Interviewer: How does a nanobody grip a site that mixes greasy side chains, charges and backbone groups across a helix, a loop and a strand? That is the problem posed by bacterial nitrogen regulatory protein P-II.

The target sequence is: MKEVKAYLKKHKVDAVVFALSKITALTGLSVVEVKGFGRGRGKTAGARIGAFEERLFDAPSIKLEVVCRDELVEEIISTIVAHAHTGLRSDGKIYVSHVENAVRISTGERGEDAV

The starting nanobody is: EVQLVESGGGLVQPGGSLTLSCAASGFTFGVILDAWYRQAPGKKRELVAGILDTGHTDYMDSVKGRFTISRDNAKNSVYLQMNSLRAEDTAVYYCATWLREDSFIHPVWGQGTLVTVSS

Designer: Every structure here is modeled, and every verdict on binding is a prediction, not a measurement. Numbering runs sequentially along each chain, without an antibody scheme. Initially, the binder's Leu33, Leu52 and Asp58 gather around Phe18 on the target helix, framework residues meet the helix end and loop, and CDR3 reaches the strand.

Interviewer: What does Ile105Val do in CDR3?

Designer: It is predicted to be tolerated, ranking about level with the start, which remains the baseline. Valine keeps the backbone hydrogen bond to target Leu29 and the packing against Leu29 and Val31, while binder Arg100 gains contact with target Val31.

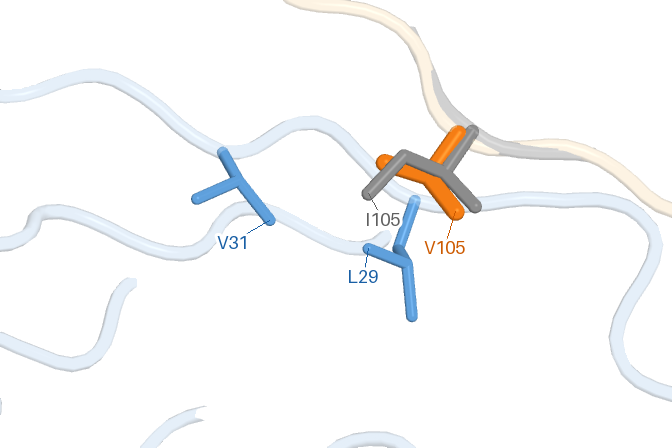
Ile105Val beside target Leu29 and Val31, with the old side chain gray, the new one orange and target residues blue. These views use one predicted model apiece and draw its polar contacts as dashes; only those that persist from model to model count as bonds in the text.

Interviewer: And Trp98Gln, Ser103Leu and Phe104Val together, all in CDR3?

Designer: This mutant is a far poorer predicted binder. Trp98 ordinarily rests against target Ser21 and Leu26, Phe104 meets Gly28, and Ser103 grazes the strand. The mutant cannot be placed reliably, and no single mutation can be blamed.

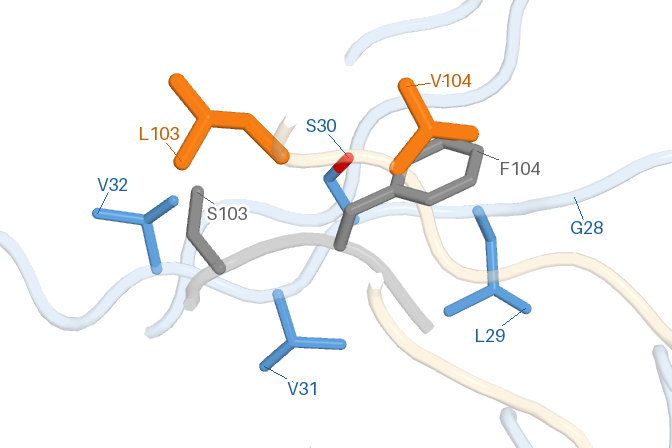
Phe104Val and Ser103Leu along target Gly28 to Val32.

Interviewer: What about Phe29Asp, Leu52Met and Ser103Gly?

Designer: The set is predicted to be advantageous and becomes the baseline. In CDR2, Met52 keeps leucine's contact with target Phe18 and also reaches Asp14. Binder position 29, in CDR1, has no lasting contact either way, and 103 stays marginal. Methionine's longer reach may explain the gain, but it is not isolated.

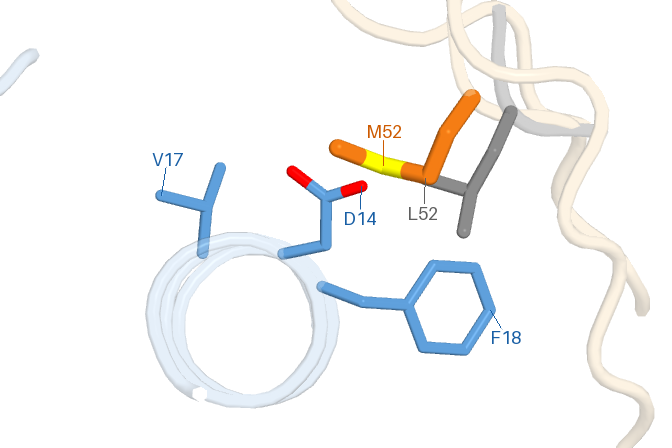
Leu52Met with target Asp14, Val17 and Phe18.

Interviewer: How does Trp98Tyr fare?

Designer: It is predicted to bind far worse, and no dependable pose emerges. Tyrosine's smaller ring may be unable to span target Ser21 and Leu26 as tryptophan does.

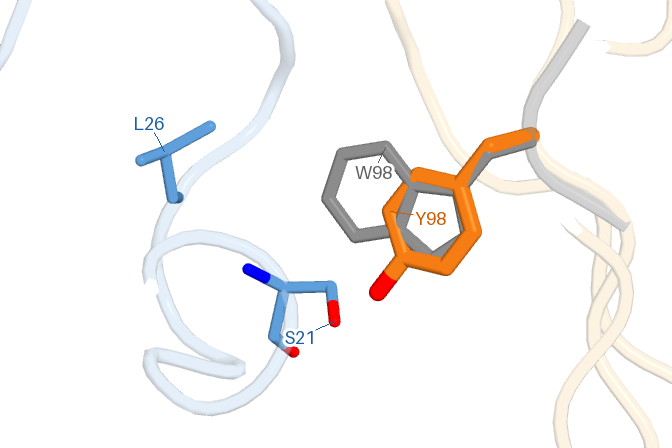
Trp98Tyr, laid onto the earlier design's pose, with target Ser21 and Leu26.

Interviewer: And Pro107Tyr, further along CDR3?

Designer: That is predicted to be severely damaging. Proline only brushes target Leu26 and Thr27, yet the mutant lacks a credible placement. Perhaps proline's rigidity shapes CDR3, or tyrosine is too bulky here.

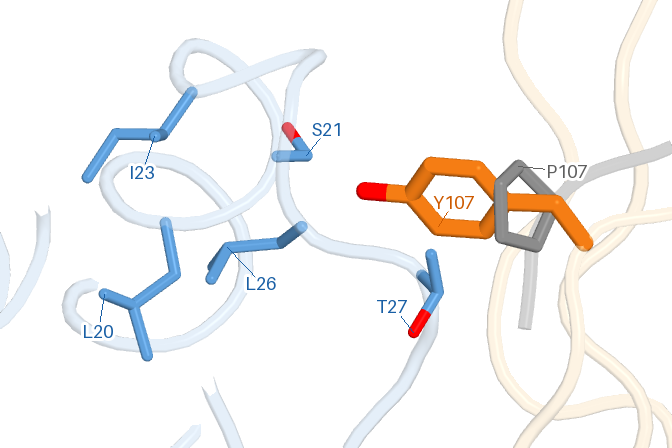
Pro107Tyr near target Ser21, Leu26 and Thr27.

Interviewer: What comes of Leu33Gly, Gly50Arg and Phe104Tyr, one in each CDR?

Designer: They make a poorer predicted binder. Gly33 gives up leucine's contact with target Phe18, Arg50 moves against that ring, and Met52 loses target Asp14. Tyr104 settles against target Gly28 and Leu29, so gains and losses may be mixed.

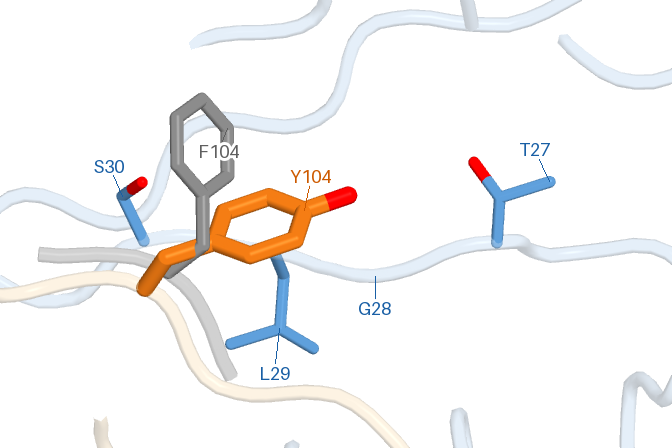
Phe104Tyr beside target Thr27 to Ser30.

Interviewer: What happens with Ile105Leu?

Designer: The mutant is predicted to bind worse. Leucine retains the backbone bond and the packing on target Leu29 and Val31, and Met52 adds target Val17, so the contacts do not explain the drop.

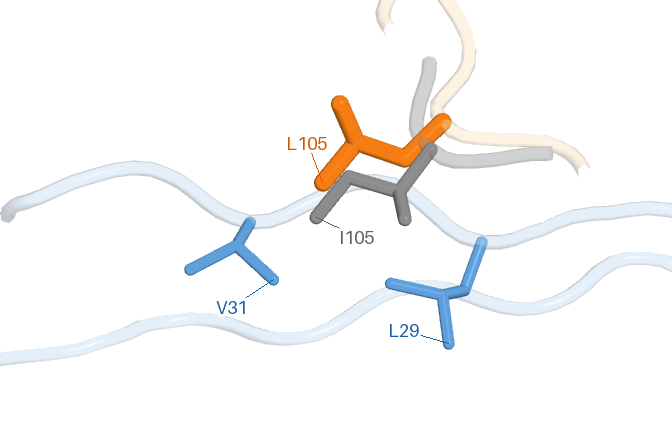
Ile105Leu with target Leu29 and Val31.

Interviewer: And Asp58Gly, Gly103Asn and Ile105Leu combined?

Designer: Predicted binding is far worse, with no trustworthy pose to inspect. Glycine removes a CDR2 side chain that lies against target Phe18, which could compound the cost of Leu105, though Asn103 may also contribute.

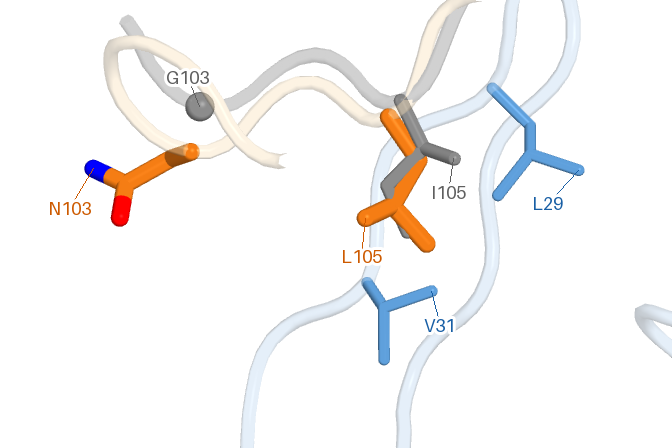
Ile105Leu and Gly103Asn near target Leu29 and Val31.

Interviewer: What does Phe104Tyr do alone?

Designer: It gives a better predicted binder and joins the baseline. Phenylalanine only skims target Leu29 and Ser30, whereas tyrosine lies against Gly28 and Leu29. Its hydroxyl may suit this partly polar surface, although no new hydrogen bond appears. The earlier loss in combination therefore points toward Leu33Gly, Gly50Arg or both.

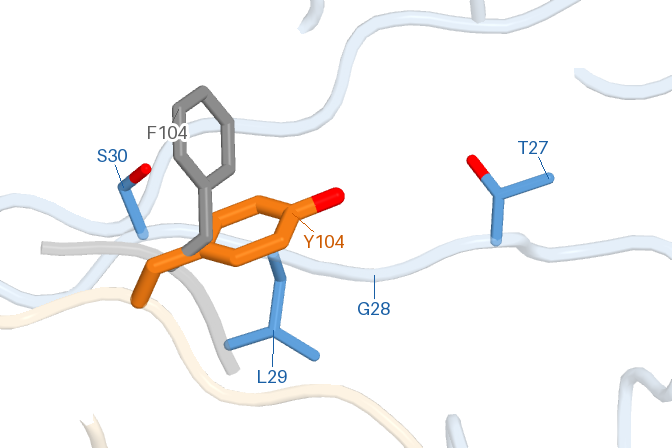
Phe104Tyr with target Thr27, Gly28, Leu29 and Ser30.

Interviewer: How about Gly103Leu?

Designer: Predicted binding is essentially unchanged, so the baseline stands. Where glycine hardly meets the strand, leucine makes backbone hydrogen bonds with target Ser30 and Val31 and touches Val32. Extra contacts need not bring a net benefit.

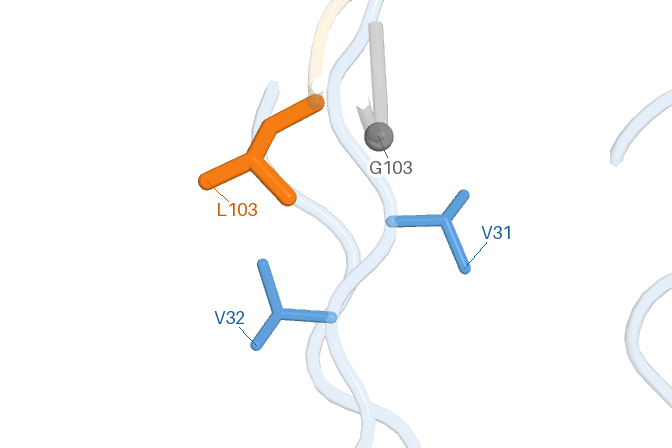
Gly103Leu beside target Val31 and Val32.

Interviewer: And Ile105Leu, now with Tyr104 present?

Designer: It is again predicted to be damaging. Leucine holds target Leu29 but loses Val31, and framework Arg45 leaves target Thr24. New CDR2 contacts, Met52 with target Val17 and Thr54 with Asp14, apparently do not compensate.

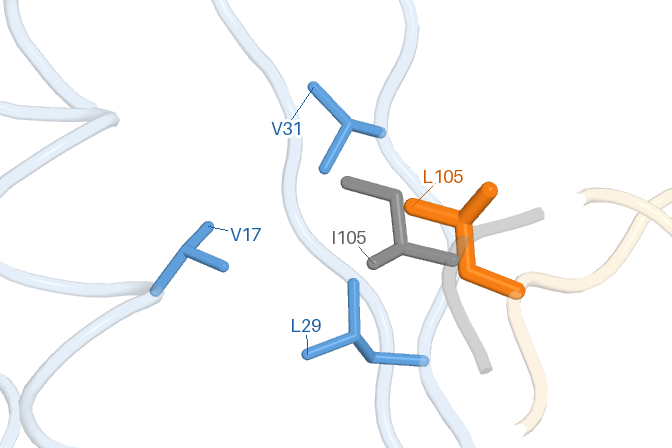
Ile105Leu among target Val17, Leu29 and Val31.

Interviewer: What about Ile105Met?

Designer: This too is a poorer predicted binder, keeping the backbone bond to target Leu29 but losing Val31. Isoleucine and valine branch at the beta carbon, which favors an extended backbone. Leucine and methionine do not, which could explain the pattern.

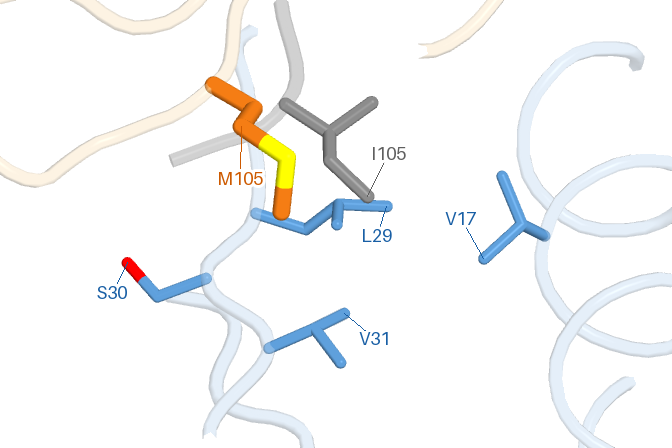
Ile105Met with target Val17 and Leu29 to Val31.

Interviewer: Suppose Asp58Glu and Tyr104Val accompany Ile105Met?

Designer: That mutant is predicted to bind worse than the baseline. Glu58 still meets target Phe18, and Val104 still meets Gly28 and Leu29, while Met105 again misses target Val31. Methionine alone is costly, so the other mutations are hard to judge.

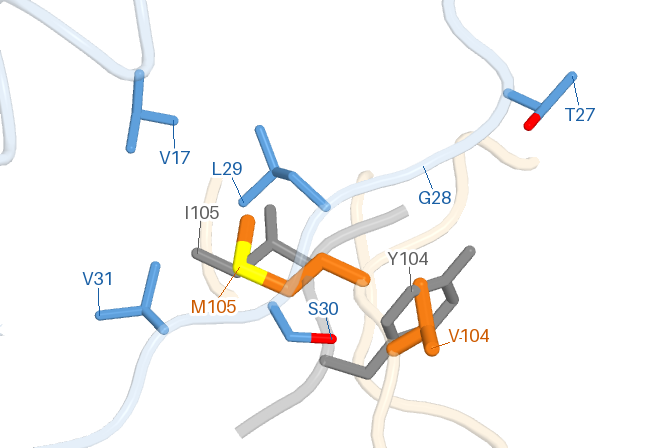
Tyr104Val and Ile105Met near target Val17 and Thr27 to Val31.

Interviewer: What does Gly50Ser do in CDR2?

Designer: It is predicted to be damaging. Serine presses on target Phe18, which glycine scarcely reaches, and Met52 loses target Asp14. The Arg50 mutant shows the same exchange, suggesting that a side chain here disturbs the fit against the helix.

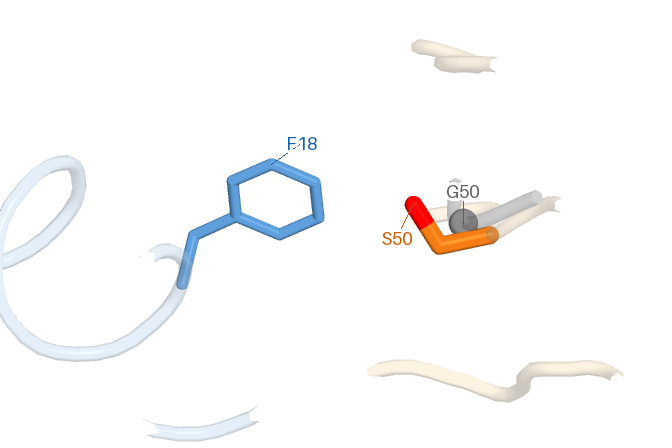
Gly50Ser beside target Phe18.

Interviewer: And Gly103Ser, which restores the starting residue?

Designer: This is a better predicted binder and becomes the baseline. Glancing contact gives way to a backbone hydrogen bond with target Val31, and binder Arg100 packs against that valine. Serine may steady the loop better than flexible glycine, without the bulk of leucine, which makes the same bond for no gain.

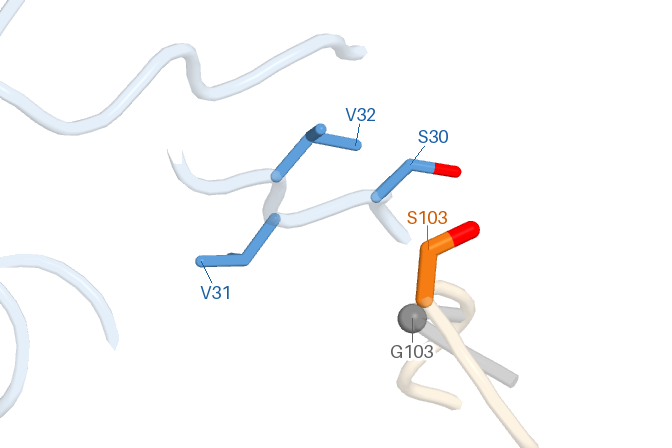
Gly103Ser along target Ser30, Val31 and Val32.

Interviewer: What follows from Leu33Asn, Ser103Gly and Tyr104Phe?

Designer: Together they are predicted to be very damaging. Asn33 still touches target Phe18, but offers a polar amide to a greasy ring. Phe104 shifts from target Gly28 and Leu29 to Ser30. Gly103 keeps its bond to target Val31, while Arg100 loses its own. All three mutations may contribute.

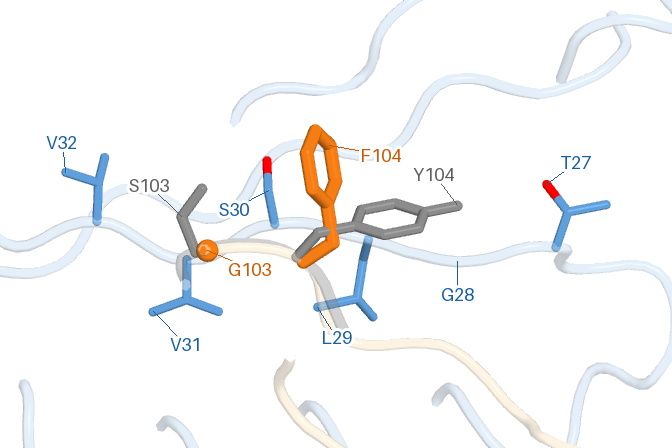
Tyr104Phe and Ser103Gly along target Thr27 to Val32.

Interviewer: And Met52Phe, Tyr104Asn and Ile105Leu?

Designer: The result is a far poorer predicted binder. The replaced residues touch the target's helix at Asp14 and Phe18, its loop at Gly28 and its strand at Leu29 and Val31. Without a reliable pose, which contacts fail is unknown.

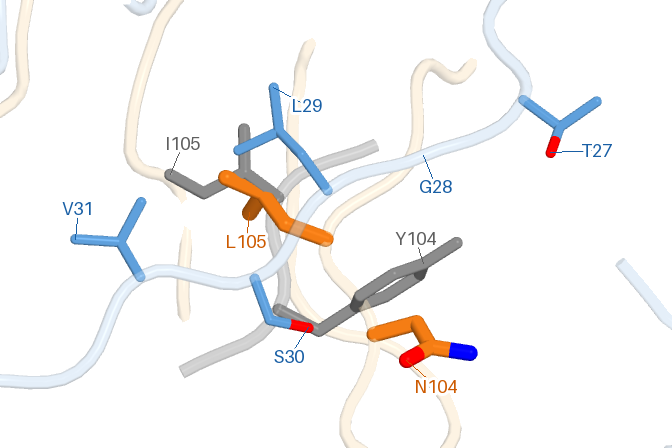
Ile105Leu and Tyr104Asn beside target Thr27 to Val31.

Interviewer: How does Trp98Asn compare?

Designer: It is predicted to bind far worse. Asparagine makes no sustained contact where tryptophan covers target Ser21 and Leu26. Binder Arg45 and Arg100 also lose their packing on target Thr24 and Val31, so the large ring may seat the surrounding interface.

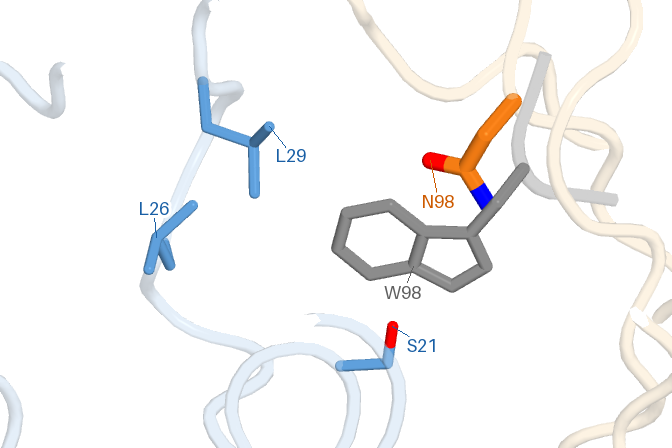
Trp98Asn with target Ser21, Leu26 and Leu29.

Interviewer: What about Val31Ile in the binder's CDR1, with Asp58Gly and Ile105Leu?

Designer: That combination is predicted to be strongly damaging. Binder position 31 has no steady contact before or after. Gly58 forfeits the baseline's salt bridge to target Lys22 and most contact with Phe18. Leu105 keeps its strand contacts and adds target Val17, but Arg100 lets go of target Val31. The lost charge pair plausibly adds to leucine's cost.

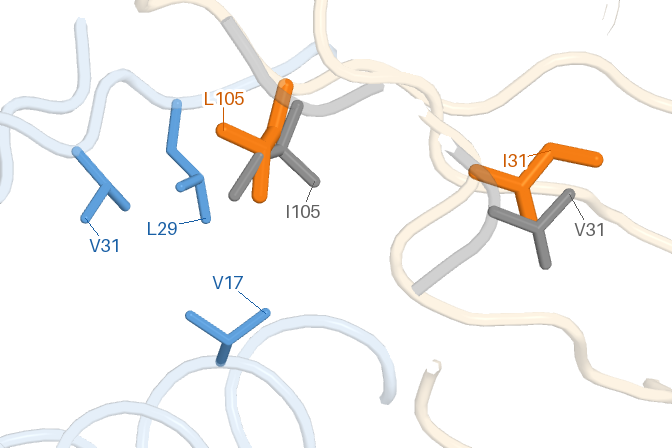
Binder Ile105Leu and Val31Ile with target Val17, Leu29 and Val31.

Interviewer: Which design ranks best overall?

Designer: The one carrying Phe29Asp, Leu52Met and Phe104Tyr, with serine at 103 as in the start. It is a far better predicted binder than the starting nanobody, and its interface is modeled with confidence.

Its sequence is: EVQLVESGGGLVQPGGSLTLSCAASGFTDGVILDAWYRQAPGKKRELVAGIMDTGHTDYMDSVKGRFTISRDNAKNSVYLQMNSLRAEDTAVYYCATWLREDSYIHPVWGQGTLVTVSS

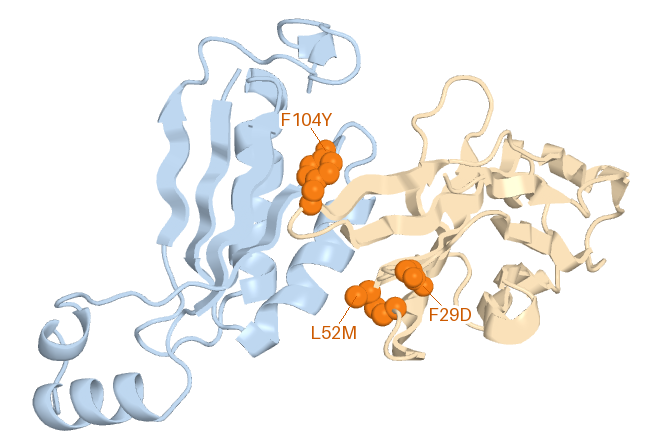
The whole final complex, with the target pale blue, the binder pale orange and side chains that differ from the start as orange spheres.

Interviewer: What does this target want from a binder?

Designer: At the helix, the predictions favor hydrophobic side chains around target Phe18, here Leu33, Leu47 and Met52, with Gly50 leaving room and acidic Asp58 pairing with target Lys22. The evidence for positions 33, 52 and 58 comes only from contacts and combined mutations. Toward the loop, they favor the broad ring of Trp98 over target Ser21 and Leu26, flanked by framework Tyr37 and Arg45. Along the strand, they favor backbone pairing through a small Ser103 and a beta-branched residue at 105, with Tyr104 against target Gly28 and Leu29.

They argue against shrinking Trp98, adding a side chain at 50, putting leucine or methionine at 105, or replacing Pro107 with tyrosine.